Client: The target is bacteriophage replication gene A protein (GPA) from Bacillota, possibly just one domain: MKKYLLYSLDLTTKNCLEGGFRKRHKDVTQEDLQKAMKNALESLRRKARVRGWQYVVYAAISNIHRSQGGRLGAWHVHVILYGSPCSQIVKELKSYWVKRWYGNPAQCPLRSCYDGRKVNYVREQEVQGFFQKVNAEDILKELQAEGKKDTLKALAQYQPVS

My starting minibinder is: NNDDETEEEGEENAAFLEALAKSMSRAAVIEELLSSIEDLILNLAELREGNEDVKGEIRVSIRAIKVYIKVLLQ

Predicted complex (target, then binder):
């Protein structure tokens, strides 16, 4: 059993499920998401320090929709997280997002994804990036160990595009 | 960010959260309640240390706590 798990999340801003929220109080901007994501990661870090969680997280704000031929659309966040206990960390981030009026985890397209190749996919769509390490010394050593895929090593060596 | 929240936006978010919590198991709502209380405690400590940026986070935590308690008492 692996100690650290890789998750990929999409944190969306559009109303999506079952007819969903038709009434979003206003259009979400890049600046709104920048503030929301900054605050989410700071909140996560404070909790992670108390709980002894270990992780590396990369988050990219984007308005590019690859599934629609790369057309510009609603602002969203791609998150790639490697850590332990990863399901709890992901749950807390999703919970934060719901409480902040950006999504409904029961009816929102927040998704987990286990694909290390996703790092390159996300970097190609990044308008603005965030990177955070919490108690990550052992994680970074593992990510740089011989035998790891180059895409997973890219997560350990992330440099913001902008 | 939460200093920018209108009263209408807050009411909408509370109503949304209430509907979501009613669709959850009691155990899941209790877990979210405890998480929100932890957030509140941590952010109050930040505020006491002079971090004014957490006031919006405190407001959100209090709203969530009220909603979850309301749902659990039903």
């Amino acid at each position: 059993m692996k100690k650290y798990l890789l998750y990929s999340l999409d944190l969306t801003t559009k109303n999506c499920l079952e007819g969903g929220f038709r009434k979003r109080h206003k259009d979400v901007t890049q600046e709104d998401l920048q503030k929301a994501m900054k605050n989410a990661l700071e909140s996560l870090r404070r909790k992670a320090r108390v709980r002894g969680w270990q992780y590396v997280v990369y988050a990219a704000i984007s308005n590019i929709h690859r599934s629609q031929g790369g057309r510009l659309g609603a602002w969203h966040v791609h998150v790639i997280l490697y850590g332990s206990p990863c399901s709890q960390i992901v749950k807390e981030l999703k919970s934060y997002w719901v409480k902040r009026w950006y999504g409904n985890p029961a009816q929102c397209p927040l998704r987990s994804c286990y694909d290390g190749r996703k790092v390159n996919y996300v970097r190609e769509q990044e308008v603005q990036g965030f990177f955070q390490k919490v108690n990550a010394e052992d994680i970074l050593k593992e990510l740089q160990a011989e035998g790891k895929k180059d895409t997973l090593k890219a997560l350990a060596q992330y440099q913001p595009v902008s | 960010n939460n200093d920018d929240e209108t009263e209408e936006e807050g009411e909408e978010n509370a109503a949304f959260l209430e509907a979501l919590a009613k669709s959850m198991s009691r155990a899941a709502v209790i877990e979210e309640l405890l998480s929100s209380i932890e957030d509140l405690i941590l952010n109050l400590a930040e505020l006491r240390e002079g971090n004014e940026d957490v006031k919006g986070e405190i407001r959100v935590s209090i709203r969530a706590i009220k909603v979850y308690i309301k749902v659990l008492l039903q």

Where does it sit?

Consultant: Against target helices rich in positive charge, including R46, K47, R51, K99 and R100, and a loop carrying W101 and P105. All structures and binding effects here are computer predictions, not laboratory measurements.

Client: I'll name replacements on the binder and their contacts on the target, comparing each mutant with the template, the best design so far. F16 grazes V98 and G103, V60 packs against K99 and R100, and Y68 against K99. How does binding shift with F16->I + V60->L + Y68->F?

Consultant: Sharply downward, by prediction. The binder shifts: I16 meets target Y102, L60 keeps only R100, and F68 has no steady partner. Binder E57 loses its salt bridge to R100, which may contribute.

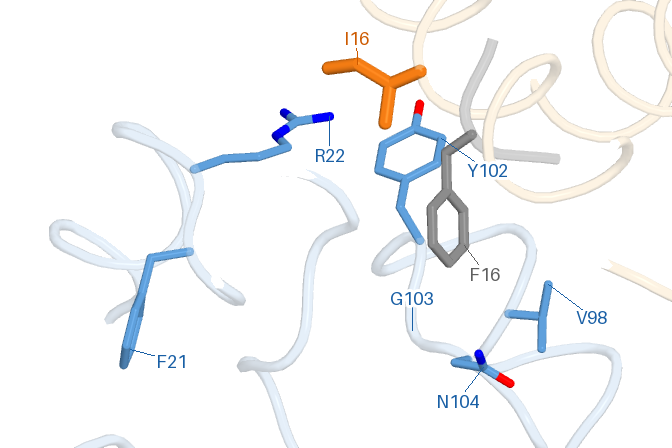
F16->I near target V98, Y102 and G103, with the old side chain gray, the new one orange and target residues blue. Throughout, dashed lines are the polar contacts of just the one model drawn; some don't hold up in repeat predictions, and the text doesn't count them.

Client: N13 rests on target W101; V29 and S61 have no steady contacts. Does N13->H + V29->T + S61->A give a stronger partner?

Consultant: No, a far weaker one is predicted. No reliable pose emerges, so contacts cannot explain why.

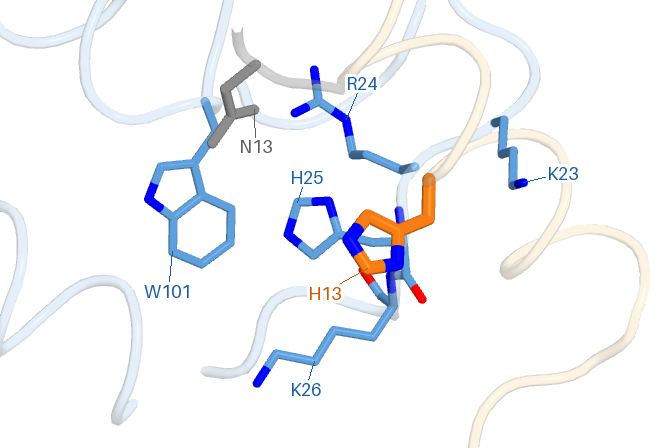
N13->H overlaid on the template's pose, near target H25 and W101.

Client: L17 brushes target V98, S23 has no steady partner, E38 pairs with R51, and E57 engages Y96 and R100. True or false: L17->R + S23->A + E38->D + E57->R costs binding.

Consultant: True, a large predicted loss, with no dependable pose. Two new arginines probably suit this positive surface poorly.

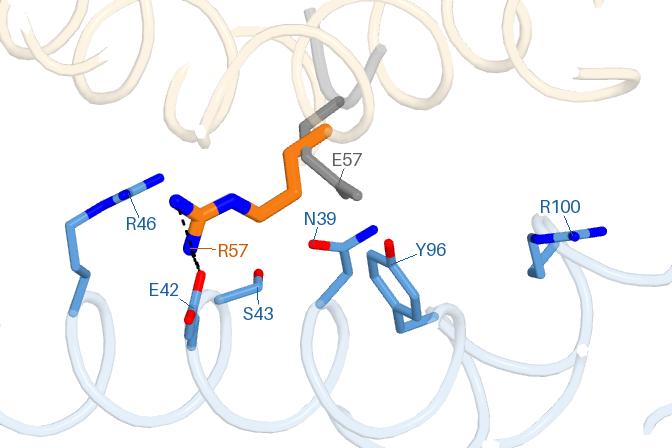
E57->R near target R46, Y96 and R100.

Client: F16 grazes target V98, L20 packs against P105, N43 hydrogen-bonds to R46, and G56 skims R100. What would F16->L + L20->A + N43->L + G56->K do to binding?

Consultant: Probably weaken it. In a shifted pose, L16 meets target F21 and R22, and A20 meets G103. L43 touches R46 without the hydrogen bond, while K56 plausibly repels R100.

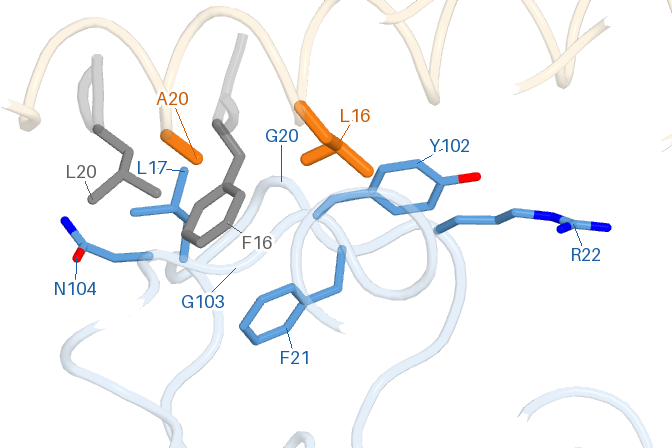
F16->L + L20->A near target F21, R22 and G103.

Client: N13 lies against target W101; A15 and S61 lack steady contacts. Does N13->H + A15->E + S61->A bind more tightly?

Consultant: Yes, much more tightly in the prediction, making it the template. H13 keeps W101 and hydrogen-bonds to K99's backbone, while binder E5 and E9 gain target R22. E15 and A61 make no steady contact. Histidine cannot take sole credit: the earlier mutant sharing H13 and A61, with V29->T instead of A15->E, fares badly.

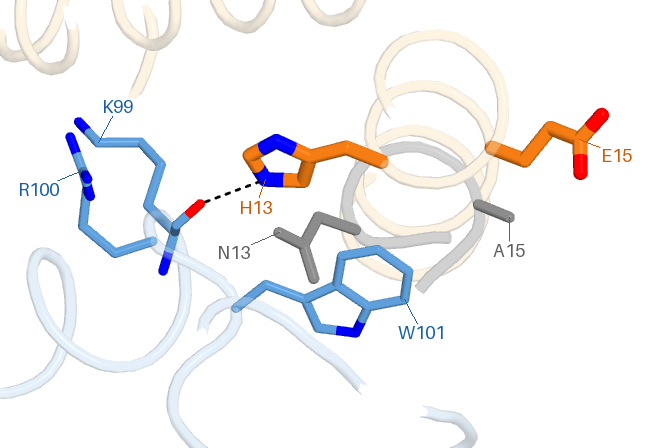
N13->H + A15->E with target K99, R100 and W101.

Client: Now E5 and E9 pair with target R22, F16 packs against V98 and W101, and E57 holds Y96 and R100. How does E5->Y + E9->D + F16->L + E57->Q shift binding?

Consultant: Steeply downward, as modelled, leaving the pose uncertain. Removing two charges that form salt bridges is a likely cause.

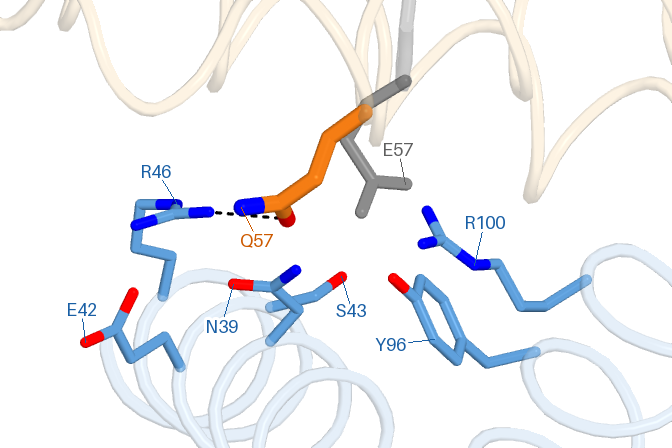
E57->Q near target Y96 and R100.

Client: S36 hydrogen-bonds to target K99 and N43 to R46; A64 and Y68 skim K99. Is S36->E + N43->D + A64->E + Y68->D a stronger partner?

Consultant: No, it is computed to be much weaker, without a credible pose. Negative charge alone seems insufficient; three acids crowded around one lysine may repel each other.

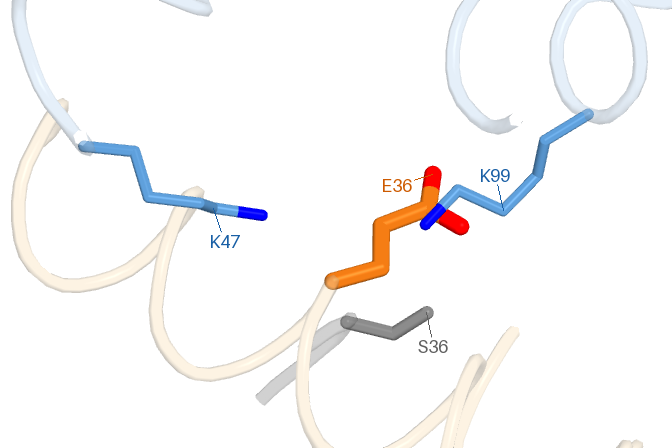
S36->E overlaid on the template's pose, near target K47 and K99.

Client: S36 bonds to target K99, E38 pairs with R51, and E57 with R100. True or false: S36->E + E38->Q + E57->N loses binding.

Consultant: True, heavily, by prediction, and its placement is unclear. Neutral amides cannot form those two salt bridges, though E36 could also be responsible.

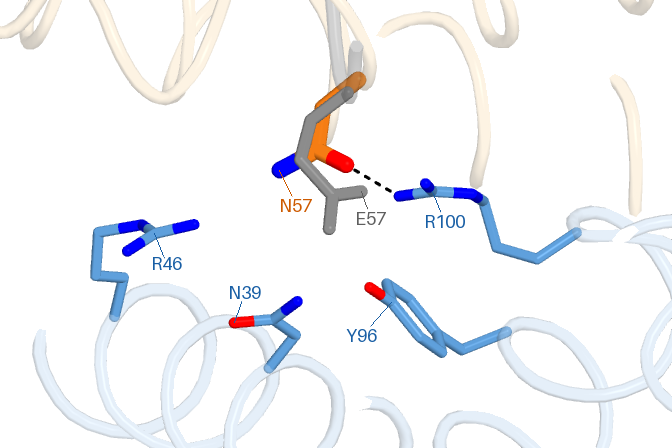
E57->N near target Y96 and R100.

Client: E9 pairs with target R22, F16 covers V98 and W101, and E46 touches R46. What do you expect from E9->A + F16->V + E46->K?

Consultant: Probably much weaker binding. The binder shifts, A9 only grazes target L17 and W101, V16 meets W101 and P105, and K46 has no steady partner. Both salt bridges to R22 disappear, a plausible cost.

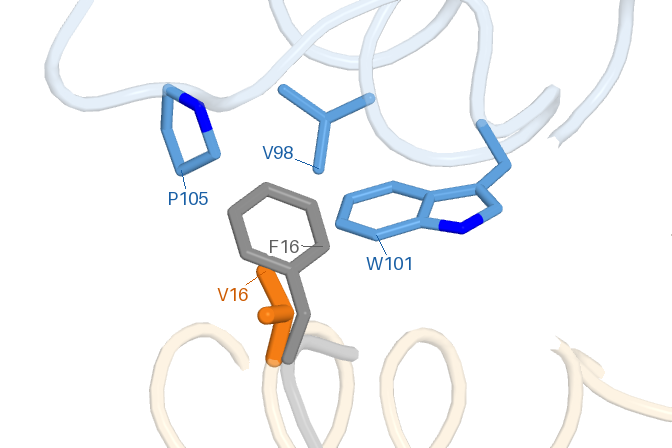
F16->V near target V98, W101 and P105, with the template overlaid on the new pose.

Client: E5 pairs with target R22, S35 hydrogen-bonds to K47 and E92, and E57 engages Y96 and R100. Does E5->D + S35->M + E57->H bind more tightly?

Consultant: No, predicted binding is far weaker, and no pose is trustworthy. Methionine lacks serine's hydroxyl, and histidine lacks glutamate's negative charge; either could matter.

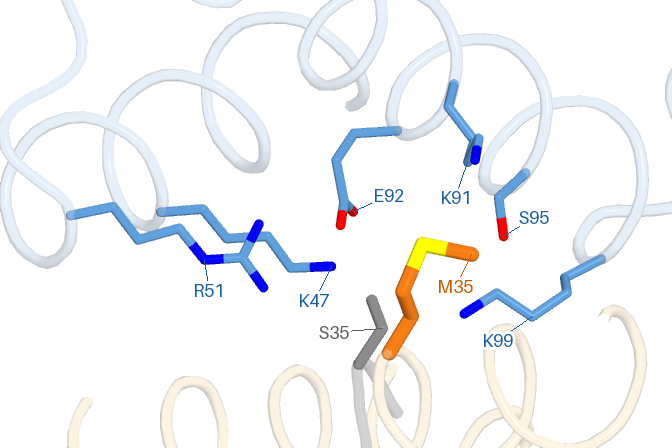
S35->M near target K47 and E92.

Client: S36 bonds to target K99, E46 touches R46, and V60 touches R100. Which way does S36->Y + E46->W + V60->W shift binding?

Consultant: Far downward in the prediction, with no settled pose. Three bulky rings may not fit between the helices.

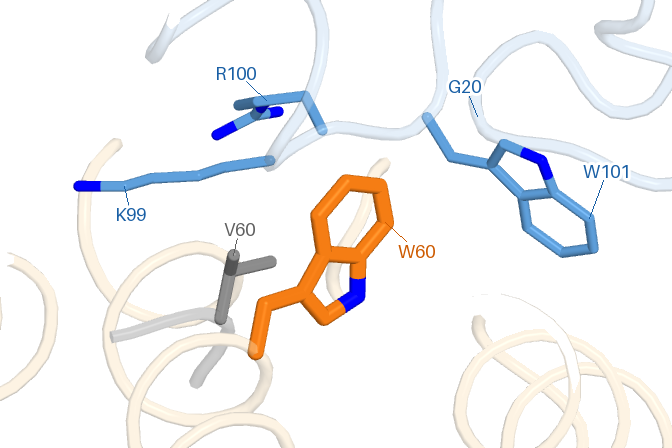
V60->W near target K99, R100 and W101.

Client: F16 covers target V98 and W101, E32 bonds to S95, L42 packs against R46, K47 and V50, and N43 bonds to R46. Is F16->W + E32->R + L42->R + N43->H a stronger partner?

Consultant: No, I expect a much weaker one. The pose is unresolved, but the arginines would presumably face repulsion from target lysines and arginines.

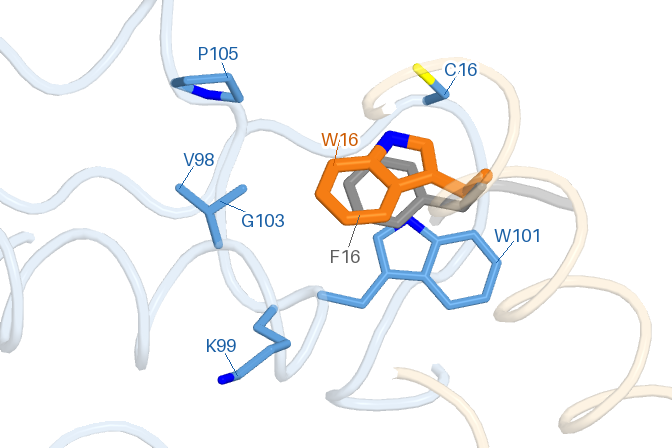
F16->W overlaid on the template's pose, near target V98, W101 and P105.

Client: N2 grazes target R100, F16 covers V98 and W101, S36 bonds to K99, and Y68 skims K99. True or false: N2->D + F16->Y + S36->D + Y68->F costs binding.

Consultant: False; it gains predicted binding and becomes the template. D2 forms a salt bridge with R100, and D36 with K99, against which F68 packs. Y16 keeps W101 and hydrogen-bonds to V98's backbone, presumably through its added hydroxyl. Binder E12 replaces E5 at target R22. Well-placed polar groups probably help, though no replacement is isolated.

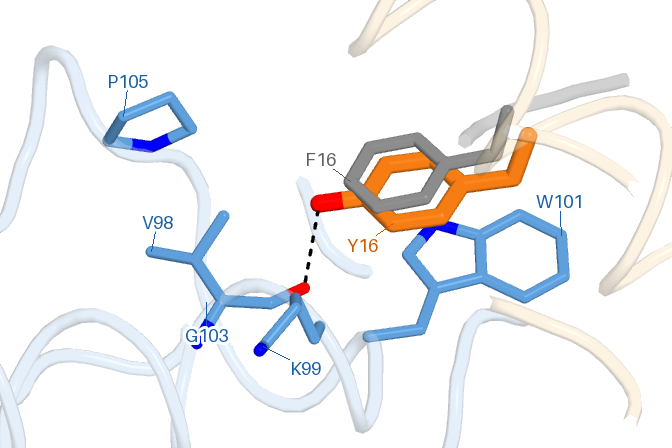
F16->Y near target V98, K99 and W101.

Client: E12 engages target R22 and W101, Y16 holds V98 and W101, and L42 packs against R46, K47 and V50. What would E12->R + Y16->H + L42->P do?

Consultant: Probably weaken binding greatly. H16 keeps both partners, but R12 lies against target E18 and W101 without the R22 salt bridge. P42 retains only V50, and proline may distort the binder's second helix.

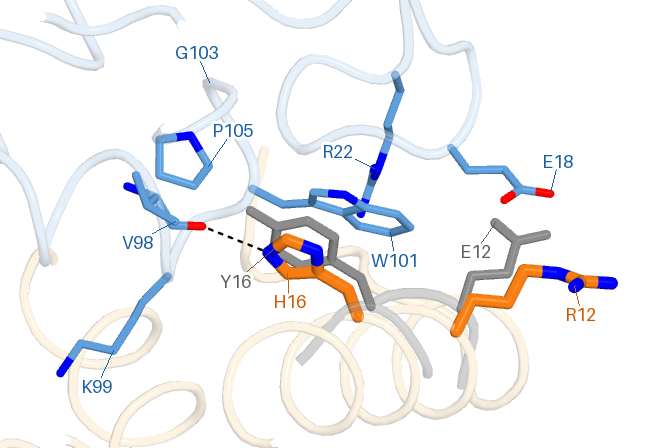
Y16->H + E12->R near target E18, R22, V98 and W101.

Client: Y16 bonds to target V98, L42 sits against R46, K47 and V50, and G56 skims R100. Does Y16->M + L42->K + G56->R bind more tightly?

Consultant: No, modelled binding is much weaker, with no convincing pose. Methionine cannot donate tyrosine's hydrogen bond, and both new charges would likely meet positive neighbours.

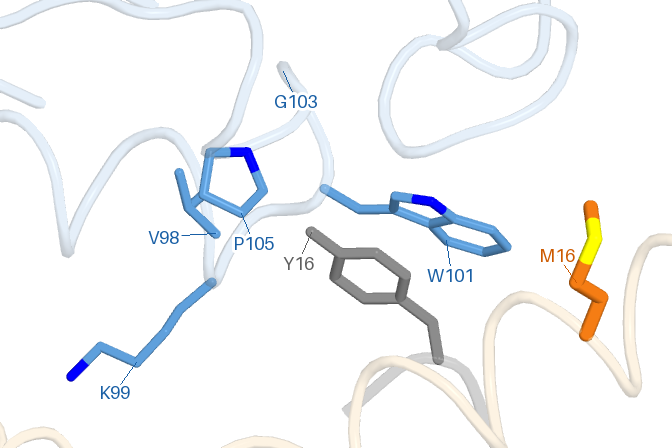
Y16->M overlaid on the template's pose, near target V98 and W101.

Client: H13 contacts target K99, R100 and W101, E38 pairs with R51, and N43 bonds to R46. How does H13->E + E38->Y + N43->R shift binding?

Consultant: Downward, by prediction, and the binder docks differently. E13 pairs with target K14, but Y38 has no steady partner and R43 sits near R100. Lost pairing and added repulsion may outweigh the new salt bridge.

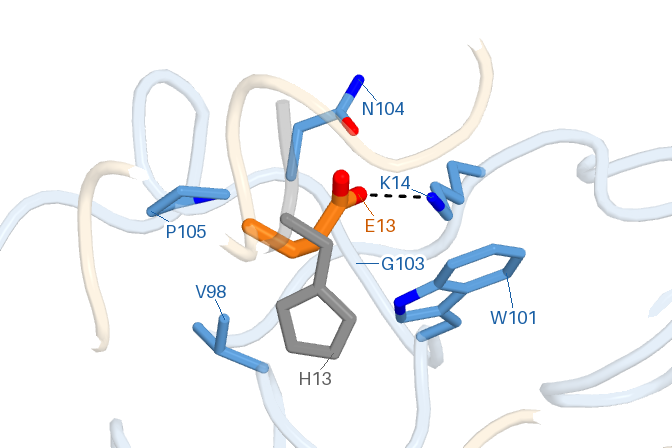
H13->E near target K14, V98 and W101, with the template overlaid on the new pose.

Client: L17 and F68 pack against target K99, and L20 against V98 and P105. Is L17->M + L20->K + F68->I a stronger partner?

Consultant: No, a far weaker one is predicted, with no reliable placement. Lysine probably suits the nonpolar V98 and P105 patch poorly.

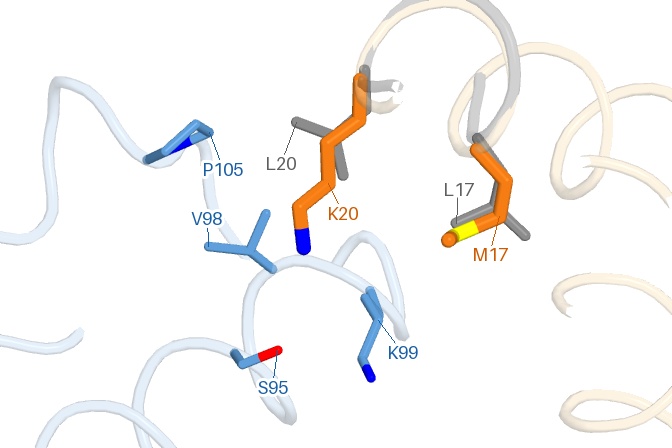
L20->K + L17->M overlaid on the template's pose, near target V98, K99 and P105.

Client: Which design is best overall?

Consultant: The one carrying N13->H + A15->E + S61->A and N2->D + F16->Y + S36->D + Y68->F, with a confident interface and far better predicted binding than the start: NDDDETEEEGEEHAEYLEALAKSMSRAAVIEELLSDIEDLILNLAELREGNEDVKGEIRVAIRAIKVFIKVLLQ

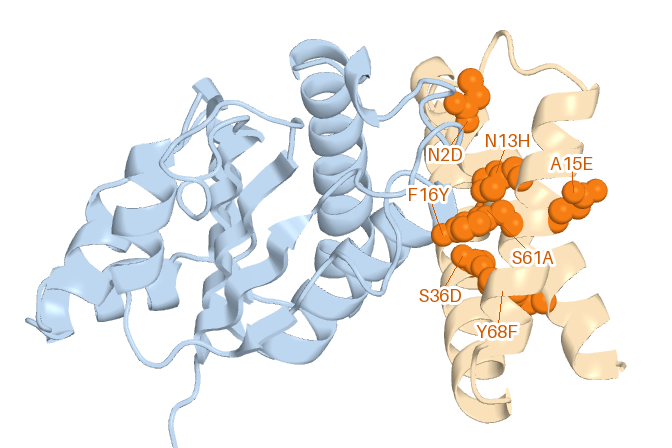
The final complex, target pale blue and binder pale orange, with side chains differing from the start as orange spheres.

Client: What does this target want from a binder?

Consultant: The predictions favor acids placed against its positive residues: binder D2 and E57 at R100, E12 at R22, E32 and D36 at K99, E38 at R51, and D39 at K47. They favor rings at binder 13 and 16 that pack against target W101 while hydrogen-bonding to nearby backbone, as histidine and tyrosine do. Leucines at binder 20 and 42 cover the nonpolar spots, F68 packs against K99, and small polar S35 and N43 supply hydrogen bonds.

They disfavor added positive charge, lost salt bridges, crowded acids, several bulky rings between the helices, and proline within a helix. Every mutant combines replacements, so each preference remains an inference.